# Designing a nanobody against a Ranoidea galectin

A binder for this galectin from Ranoidea faces a mixed chemical problem. The site spans strands and loops, with acidic and basic side chains lying among aromatic rings, so charge and shape must be matched together.

Target sequence: MAADGVVLNHLNLQSGHCVEVKAIIPEGCKGFAINLGKDHKNYLLHFNARFDLHGDTHKIVCNSKEDNAWGVEQRESFFPFQEGSETSICFKYDKDKINVQLSSGENFSFPARFPSDVISFLSLEGIQLKCLTLE

Starting nanobody: QVQLQESGGGLVQAGGSLRLSCAASGTISSSSFMGWYRQAPGKEREFVATITYFGDAFYADSVKGRFTISRDNAKNTVYLQMNSLKPEDTAVYYCAVLGWYGGRDDYWGQGTQVTVSS

Folding the sequences together gives this model.
Amino acid sequence: MAADGVVLNHLNLQSGHCVEVKAIIPEGCKGFAINLGKDHKNYLLHFNARFDLHGDTHKIVCNSKEDNAWGVEQRESFFPFQEGSETSICFKYDKDKINVQLSSGENFSFPARFPSDVISFLSLEGIQLKCLTLE
Amino acid sequence: QVQLQESGGGLVQAGGSLRLSCAASGTISSSSFMGWYRQAPGKEREFVATITYFGDAFYADSVKGRFTISRDNAKNTVYLQMNSLKPEDTAVYYCAVLGWYGGRDDYWGQGTQVTVSS
């Protein structure tokens, strides 16, 4: 079963609100990405879990992209994901940062590197969406 | 079911440039990414660069700033522009089409030799 990417263009994630992504990590997953921003050239957050991807093994790599130019990577010290498992990741947008809460209990923040009143774009790659909840 | 045809390898002096191309035949999923890996004699194959369908490029530290990957989705073709080549870049370069999961839909080319002389 191939998991094609999910693209949402009109997500209305306002500052102070969160989006929860519930998804299944497929067996044999090399990595997955969750992108939040304005469009495919402008990510406030690229959240990339790498099992074995882009030369990384078991690494969470986050970045921003502005006008198709990548920013500075932020790498986390934990990797609480398992192939074939369900996961839930909550993204809370505050004006100056995005707070990321993993269902395994880890959390971190990522700075909002360019201004946006609303996050209007969400995309998923390499993971099978079950439920998307906006609060 | 996908076949990959690499071209552009050869012999070049240190400091020179080469451009590798890899055309894929057959249907490639828009969720797949393409990339380049290399293998020097007596060493394991190593990551060089990958690019997603949307053009998001990723590089090994050893090639950042010198190599540029690009992709033409209409032609199912990936390119590797290799500048400021060093003898350490000598290897067989393999093109790949890779899915985000599983190994069944991964496709590899036969490789093209790049030799950088001092």
């Amino acid at each position: 079963m191939a998991a094609d990417g999910v693209v949402l263009n009109h997500l209305n994630l306002q500052s102070g609100h969160c989006v929860e992504v519930k998804a299944i990590i497929p067996e044999g997953c090399k990595g997955f990405a969750i992108n939040l921003g304005k469009d495919h050239k402008n990510y406030l957050l690229h959240f990339n879990a790498r099992f074995d991807l882009h030369g990384d093994t078991h690494k969470i790599v986050c970045n921003s992209k502005e006008d198709n130019a990548w920013g500075v990577e932020q790498r986390e010290s934990f990797f609480p994901f398992q192939e074939g498992s369900e996961t839930s990741i909550c993204f809370k947008y505050d004006k100056d940062k995005i707070n990321v809460q993993l269902s395994s209990g880890e959390n971190f923040s990522f700075p909002a590197r360019f201004p946006s009143d609303v996050i209007s774009f969400l995309s998923l790659e390499g993971i099978q969406l079950k439920c998307l909840t906006l609060e | 079911q996908v076949q990959l045809q690499e071209s552009g390898g050869g012999l070049v002096q240190a400091g020179g440039s080469l451009r590798l191309s890899c055309a894929a035949s057959g249907t490639i999923s828009s969720s797949s990414f393409m990339g380049w890996y290399r293998q020097a004699p007596g060493k394991e194959r190593e990551f060089v660069a990958t690019i997603t369908y949307f053009g998001d490029a990723f590089y090994a530290d050893s090639v950042k700033g010198r190599f540029t990957i690009s992709r033409d989705n209409a032609k199912n073709t990936v390119y590797l522009q290799m500048n400021s080549l060093k003898p350490e870049d000598t290897a067989v370069y393999y093109c790949a089409v890779l899915g985000w999961y599983g190994g069944r839909d991964d496709y590899w080319g036969q490789g093209t030799q790049v030799t950088v002389s001092s």

Both chains are numbered sequentially, without an antibody numbering scheme. Every structure here is predicted, and every binding outcome is computed from those structures rather than measured. All changes are made in the binder, each time to the best design so far, called the working design.

## 1. p.Phe33Asp + p.Tyr101Ala + p.Asp106Glu

Phe33 in CDR1 rests on target Leu53. In CDR3, Tyr101 covers target Ala3, Pro26 and Cys29, and Asp106 forms a salt bridge with target Lys30. The predicted binding call is a loss. No reliable pose emerges; placing a charge beside leucine may contribute, but no change is isolated.

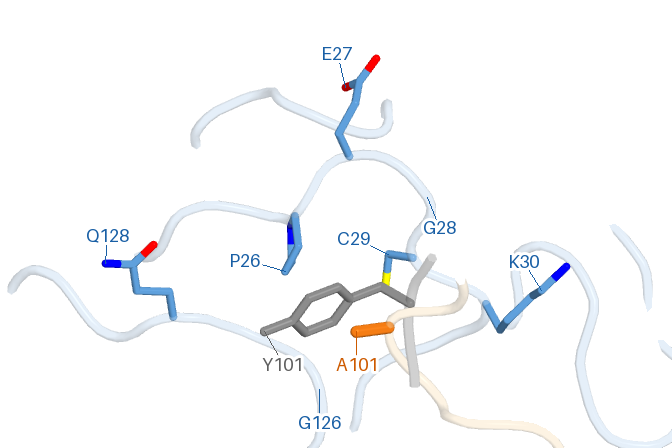
Binder p.Tyr101Ala near target Pro26, Cys29 and Lys30, with the old side chain gray, the new one orange and target residues blue. These views use one predicted model apiece and draw its polar contacts as dashes; the description keeps to bonds found in a majority of the models.

## 2. p.Asp56Ser + p.Phe58Tyr

In CDR2, Asp56 pairs with target Lys65 and lies against Trp70, while Phe58 contacts target His54. With these changes, predicted binding is down against the working design. Tyr58 adds contact with Trp70, and Tyr101 with target Gly126, but Ser56 offers Lys65 only a hydrogen bond. Losing the charge pair may outweigh the extra packing.

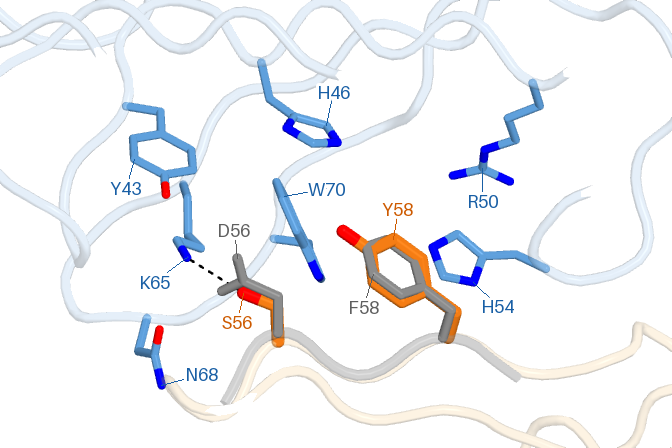
Binder p.Asp56Ser + p.Phe58Tyr near target His54, Lys65 and Trp70.

## 3. p.Phe54Arg + p.Tyr101Asn

Phe54 in CDR2 grazes target Glu125, and Tyr101 covers target Ala3, Pro26 and Cys29. Following these changes, the target is expected to be bound better, and both are carried forward. Arg54 forms a salt bridge with Glu125, while the smaller Asn101 retains Pro26 and Cys29. A cation plausibly suits this acidic spot, although either change could be responsible.

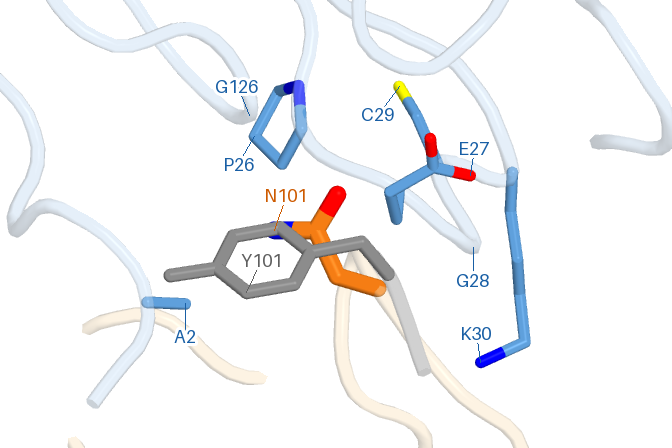
Binder p.Tyr101Asn beside target Pro26 and Cys29.

## 4. p.Phe33Leu + p.Gly103Ser + p.Asp106Ala

Phe33 contacts target Leu53; in CDR3, Gly103 brushes target Lys30 and Asp106 pairs with it. Per the model, binding moves sharply downward, with no dependable pose. Alanine cannot form the salt bridge and leucine lacks the broad ring, so either may be costly.

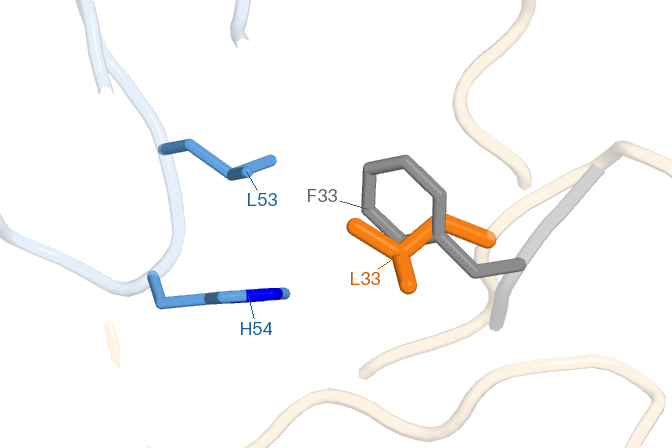
Binder p.Phe33Leu near target Leu53 and His54, overlaid on the earlier pose.

## 5. p.Thr50Asn + p.Phe58Leu + p.Gly99Asn

Thr50 in CDR2 hydrogen-bonds to target His54, and Phe58 now lies against His54 and Trp70. In CDR3, the Gly99 backbone bonds to target Lys30. The modeled complex suggests that these changes loosen binding. The binder sits differently: Asn50 bonds to target Glu73, Leu58 meets Val72 and Glu73, and Asn99 only skims Trp70. These contacts apparently fail to replace the original ones.

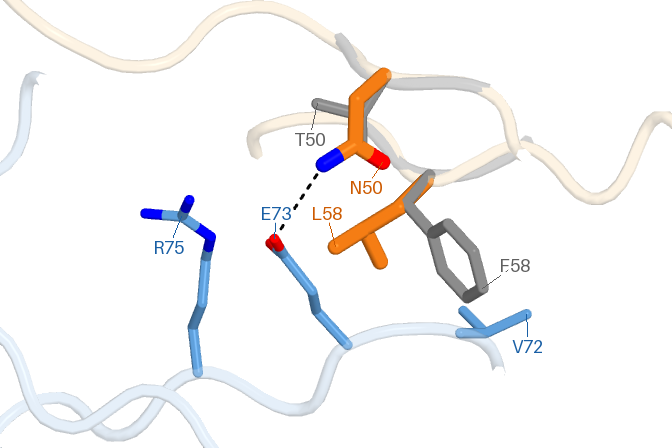
Binder p.Thr50Asn + p.Phe58Leu near target Val72, Glu73 and Arg75, with the old binder overlaid on the new pose.

## 6. p.Arg54Glu + p.Asp56Ile + p.Asn101Tyr

Arg54 pairs with target Glu125, and Asn101 contacts target Pro26 and Cys29. Asp56 engages target Tyr43, Lys65 and Trp70, though it sits near the like charge of Glu125. For predicted binding, the combination is detrimental. Glu54 finds no steady partner, and Ile56 keeps only Trp70. Tyr101 and Trp100 add backbone hydrogen bonds to the target, which probably cannot offset the lost salt bridges.

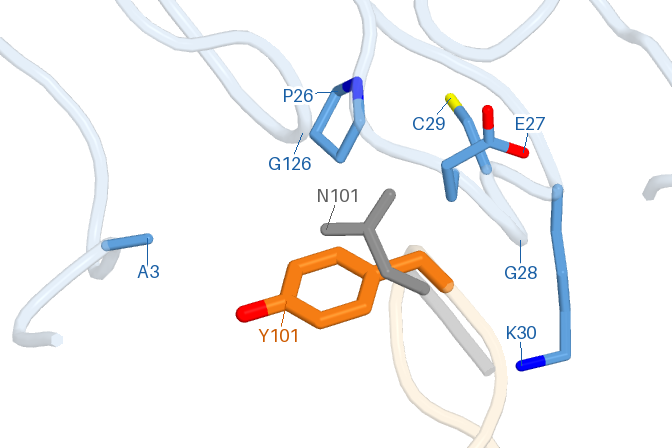
Binder p.Asn101Tyr beside target Pro26, Cys29 and Lys30.

## 7. p.Asp56Glu + p.Phe58Asn

Asp56 bonds to target Tyr43 and Lys65, and Phe58 rests against target His54 and Trp70. The computed binding call is a large loss, without a reliable pose. Glutamate preserves the charge but lengthens its reach, while asparagine removes an aromatic surface; either could disturb the fit.

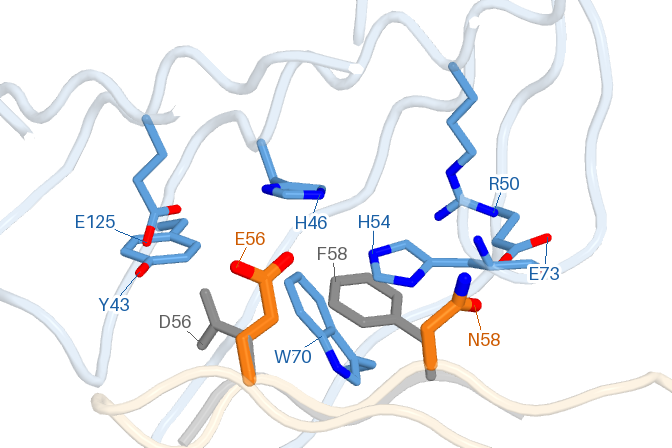
Binder p.Asp56Glu + p.Phe58Asn near target Tyr43, His54 and Trp70, overlaid on the earlier pose.

## 8. p.Thr52Arg + p.Asp56Met + p.Trp100Asn

Thr52 in CDR2 grazes target Glu125, and Asp56 pairs with target Lys65. Trp100 in CDR3 bonds backbone to backbone with target Lys30 and contacts Gly31, Phe32, Leu53, Glu125 and Gly126. Predicted binding is far down against the working design. The model cannot place the binder with confidence, plausibly because a large ring and a charge pair disappear together.

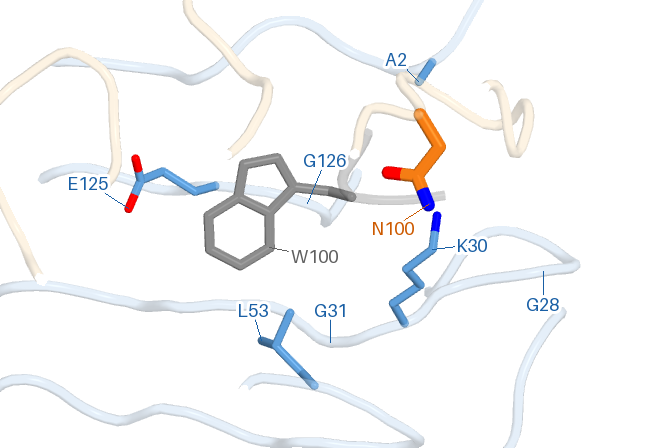
Binder p.Trp100Asn near target Lys30, Gly31 and Leu53, overlaid on the earlier pose.

## 9. p.Arg104Tyr

Arg104 in CDR3 has no steady contact with the target. Following this change, the target is expected to be bound far better, and Tyr104 joins the working design. The tyrosine merely brushes target Asp4, while binder Gly102 exchanges its hydrogen bond to target Lys30 for one to the Glu27 backbone. These modest differences leave the size of the gain unexplained, although the loop may settle more favorably.

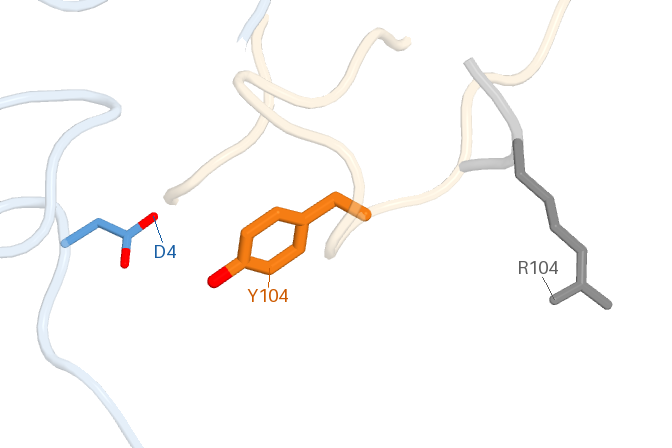
Binder p.Arg104Tyr near target Asp4, with the old binder overlaid on the new pose.

## 10. p.Ala57Thr + p.Gly102Ala + p.Gly103Ala

The backbone of Ala57 in CDR2 bonds to target Trp70. Gly102 bonds to the backbone of target Glu27 and Gly28, and Gly103 has no steady partner. Per the model, binding moves upward, and all three changes are retained.

Thr57 keeps the Trp70 bond, Ala102 keeps only Glu27, and Ala103 remains free. Phe33 gains target Lys30, while Trp100 loses target Phe32 and Asn101 loses target Cys29. The contacts offer no clear explanation; replacing flexible glycines may steady CDR3.

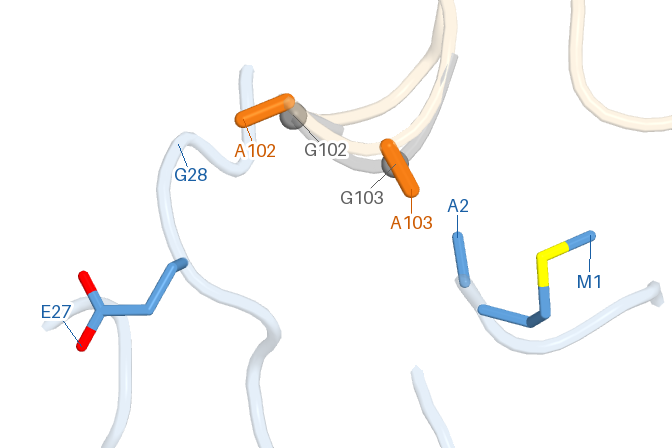
Binder p.Gly102Ala + p.Gly103Ala beside target Glu27 and Gly28.

## 11. p.Phe58Arg

Phe58 now nestles against target His46, His54 and Trp70. The modeled complex suggests that this change greatly loosens binding, and no trustworthy pose remains. This isolated substitution implies that the cluster of rings suits a neutral aromatic partner better than a flexible cation, particularly with target Arg50 nearby.

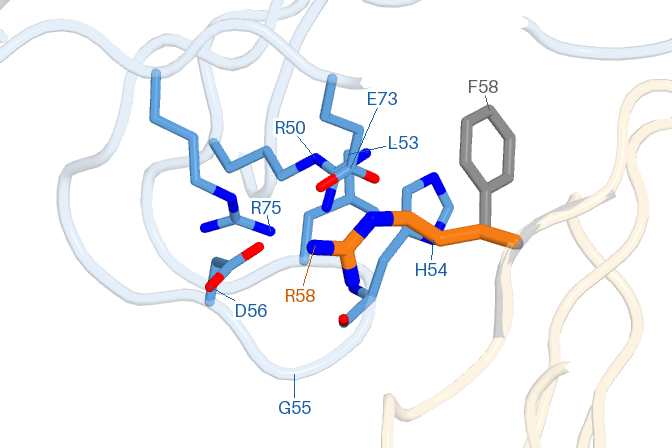
Binder p.Phe58Arg near target Arg50, His54 and Glu73, overlaid on the earlier pose.

## 12. p.Asp56Glu + p.Phe58Leu + p.Trp100Phe

Asp56 bonds to target Tyr43 and Lys65, Phe58 occupies the target's ring cluster, and Trp100 spans target Gly31, Leu53, Glu125 and Gly126. For computed binding, the combination is strongly detrimental and gives no secure pose. Each change preserves charge or hydrophobicity, suggesting that exact shape matters at one or more of these positions.

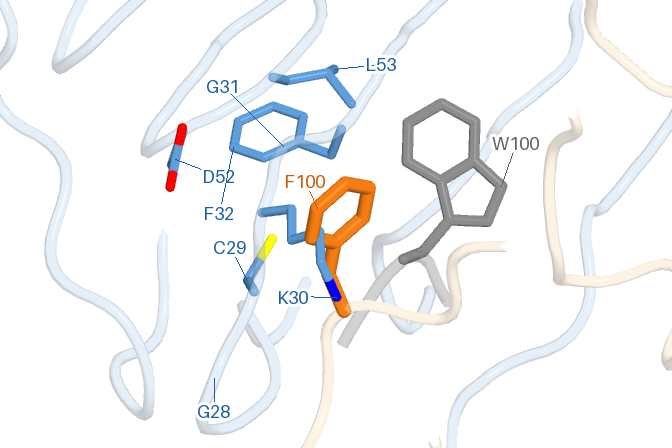
Binder p.Trp100Phe near target Lys30, Gly31 and Leu53, overlaid on the earlier pose.

## 13. p.Trp100Tyr + p.Asn101Met

Trp100 holds the same patch, and Asn101 contacts target Pro26. The predicted binding call is a large loss, with the pose unresolved. Tyrosine may cover the patch less well than tryptophan's fused rings, but methionine could also contribute.

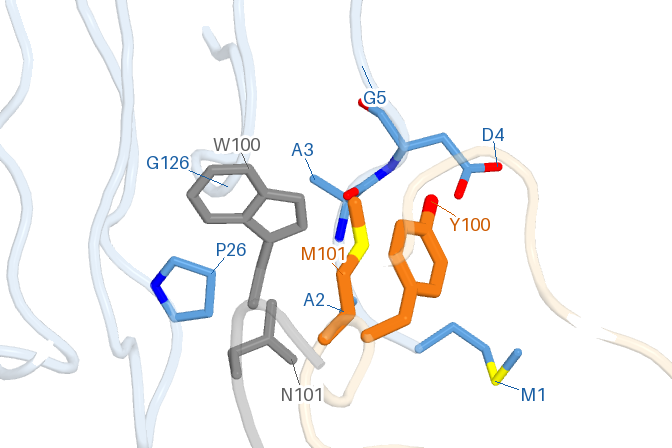
Binder p.Trp100Tyr + p.Asn101Met near target Ala3, Pro26 and Gly126, overlaid on the earlier pose.

## 14. p.Ser31Glu + p.Thr52Ser + p.Asp56Glu

Ser31 in CDR1 hydrogen-bonds to target Asp4, Thr52 skims target Glu125, and Asp56 pairs with target Lys65. Modeled binding is far down against the working design, and the binder's placement is uncertain. Glu31 could repel Asp4, while Glu56 may be too long for its site.

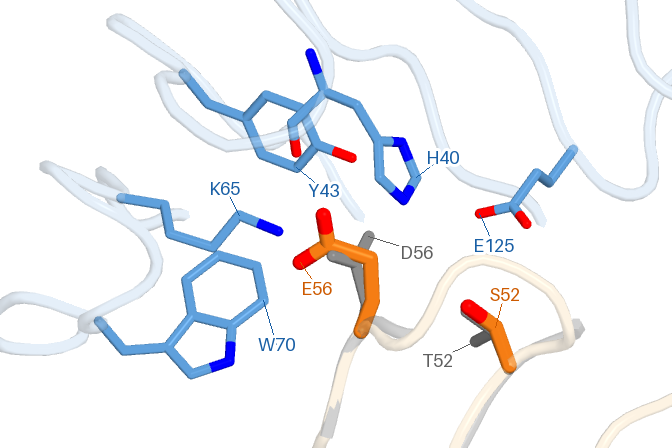
Binder p.Thr52Ser + p.Asp56Glu near target Tyr43, Lys65 and Glu125, overlaid on the earlier pose.

## 15. p.Thr50Tyr + p.Gly99Asn + p.Tyr104Lys

Thr50 bonds to target His54, the Gly99 backbone bonds to target Lys30, and Tyr104 brushes target Ala2 and Asp4. Following these changes, the target is expected to be bound far worse. No credible pose is found. Added bulk at 50 or 99 may crowd the interface, and a cation returning to 104 may undo the earlier gain.

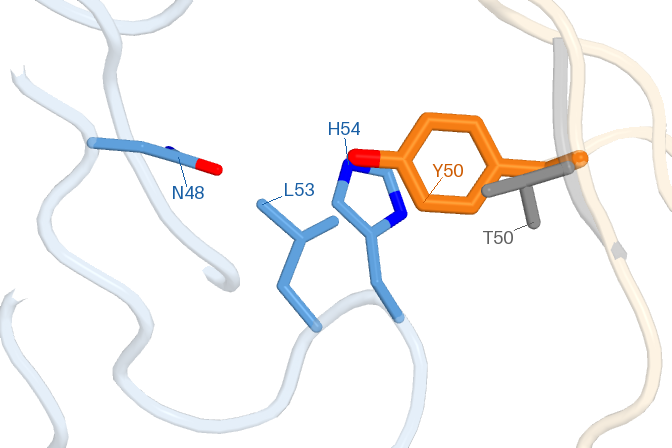
Binder p.Thr50Tyr near target Asn48, Leu53 and His54, overlaid on the earlier pose.

## 16. p.Ser31Gly + p.Ser32Tyr + p.Thr57Asn

Ser31 bonds to target Asp4, its CDR1 neighbor Ser32 has no steady partner, and the Thr57 backbone bonds to target Trp70. Per the model, binding moves upward, and the changes are carried forward. Gly31 only grazes Asp4 and Tyr32 stays unengaged, but Asn57 adds a side-chain hydrogen bond to Trp70 alongside the backbone one. That bond is a plausible, though unisolated, cause.

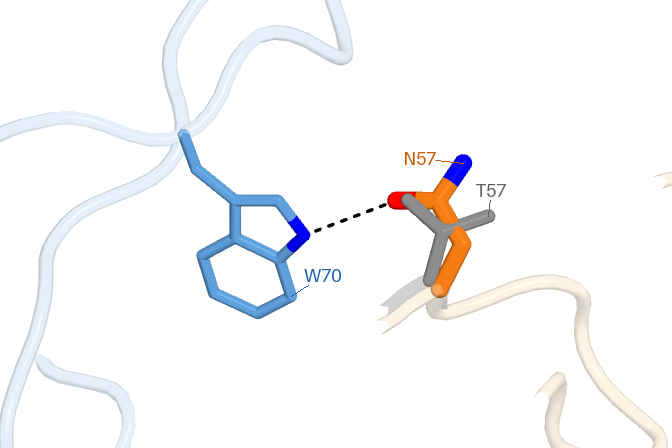
Binder p.Thr57Asn beside target Trp70.

## 17. p.Gly99Gln

Gly99 bonds through its backbone to target Lys30. The modeled complex suggests that this change loosens binding, so it is not retained. Gln99 preserves the bond, but binder Asn101 and Ala102 shift along the target from Pro26 and Glu27 toward Glu27 and Gly28, and Phe33 loses Lys30. The added side chain appears to displace the loop.

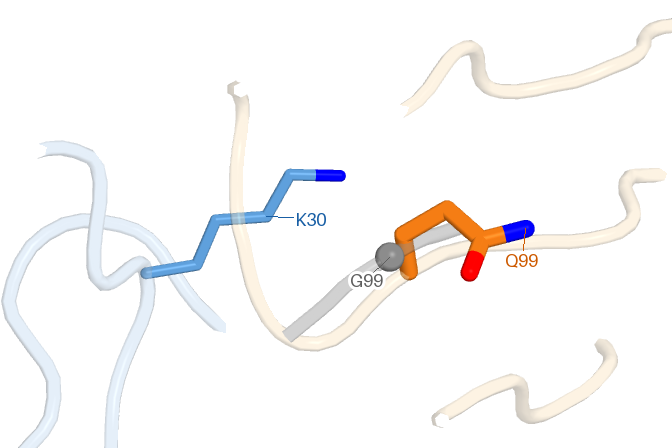
Binder p.Gly99Gln beside target Lys30.

## What the predictions favor

The best design is variant 16, which has a confidently modeled interface and is predicted to bind far better than the starting nanobody.

Final sequence: QVQLQESGGGLVQAGGSLRLSCAASGTISSGYFMGWYRQAPGKEREFVATITYRGDNFYADSVKGRFTISRDNAKNTVYLQMNSLKPEDTAVYYCAVLGWNAAYDDYWGQGTQVTVSS

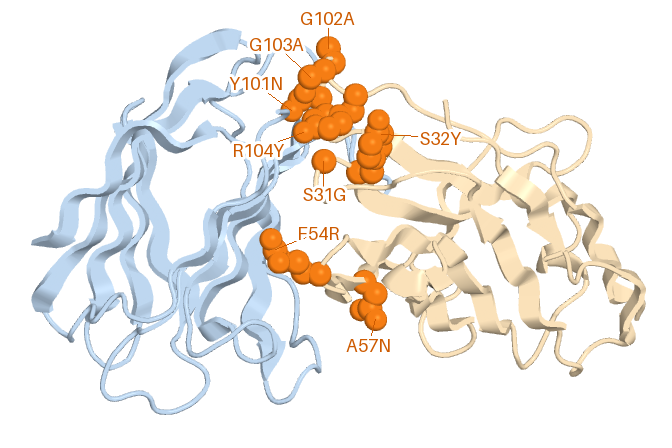
The final complex, with the target pale blue, the binder pale orange and side chains differing from the start as orange spheres.

In CDR2, the predictions favor a short acid, Asp56, against target Tyr43 and Lys65, and a neutral ring, Phe58, among target His46, His54 and Trp70. Polar Asn57 bonds to Trp70, and small Thr50 bonds to His54, which framework Phe47 also contacts. Arg54 persists, but finally rests on target Val7 without its Glu125 salt bridge.

Around target Lys30 and Leu53, they favor aromatic Phe33 and Trp100, compact Gly99 and acidic Asp106. Asn101 and Ala102 follow target Pro26 and Glu27, and tyrosine outperforms arginine at binder position 104 despite little direct contact.

The clearest changes to avoid are arginine at binder position 58 and glutamine at 99, each tested alone. Every variant replacing Phe33, Thr50, Asp56, Trp100 or Asp106 also lowers predicted binding, even with similar chemistry, although those changes always come in combination.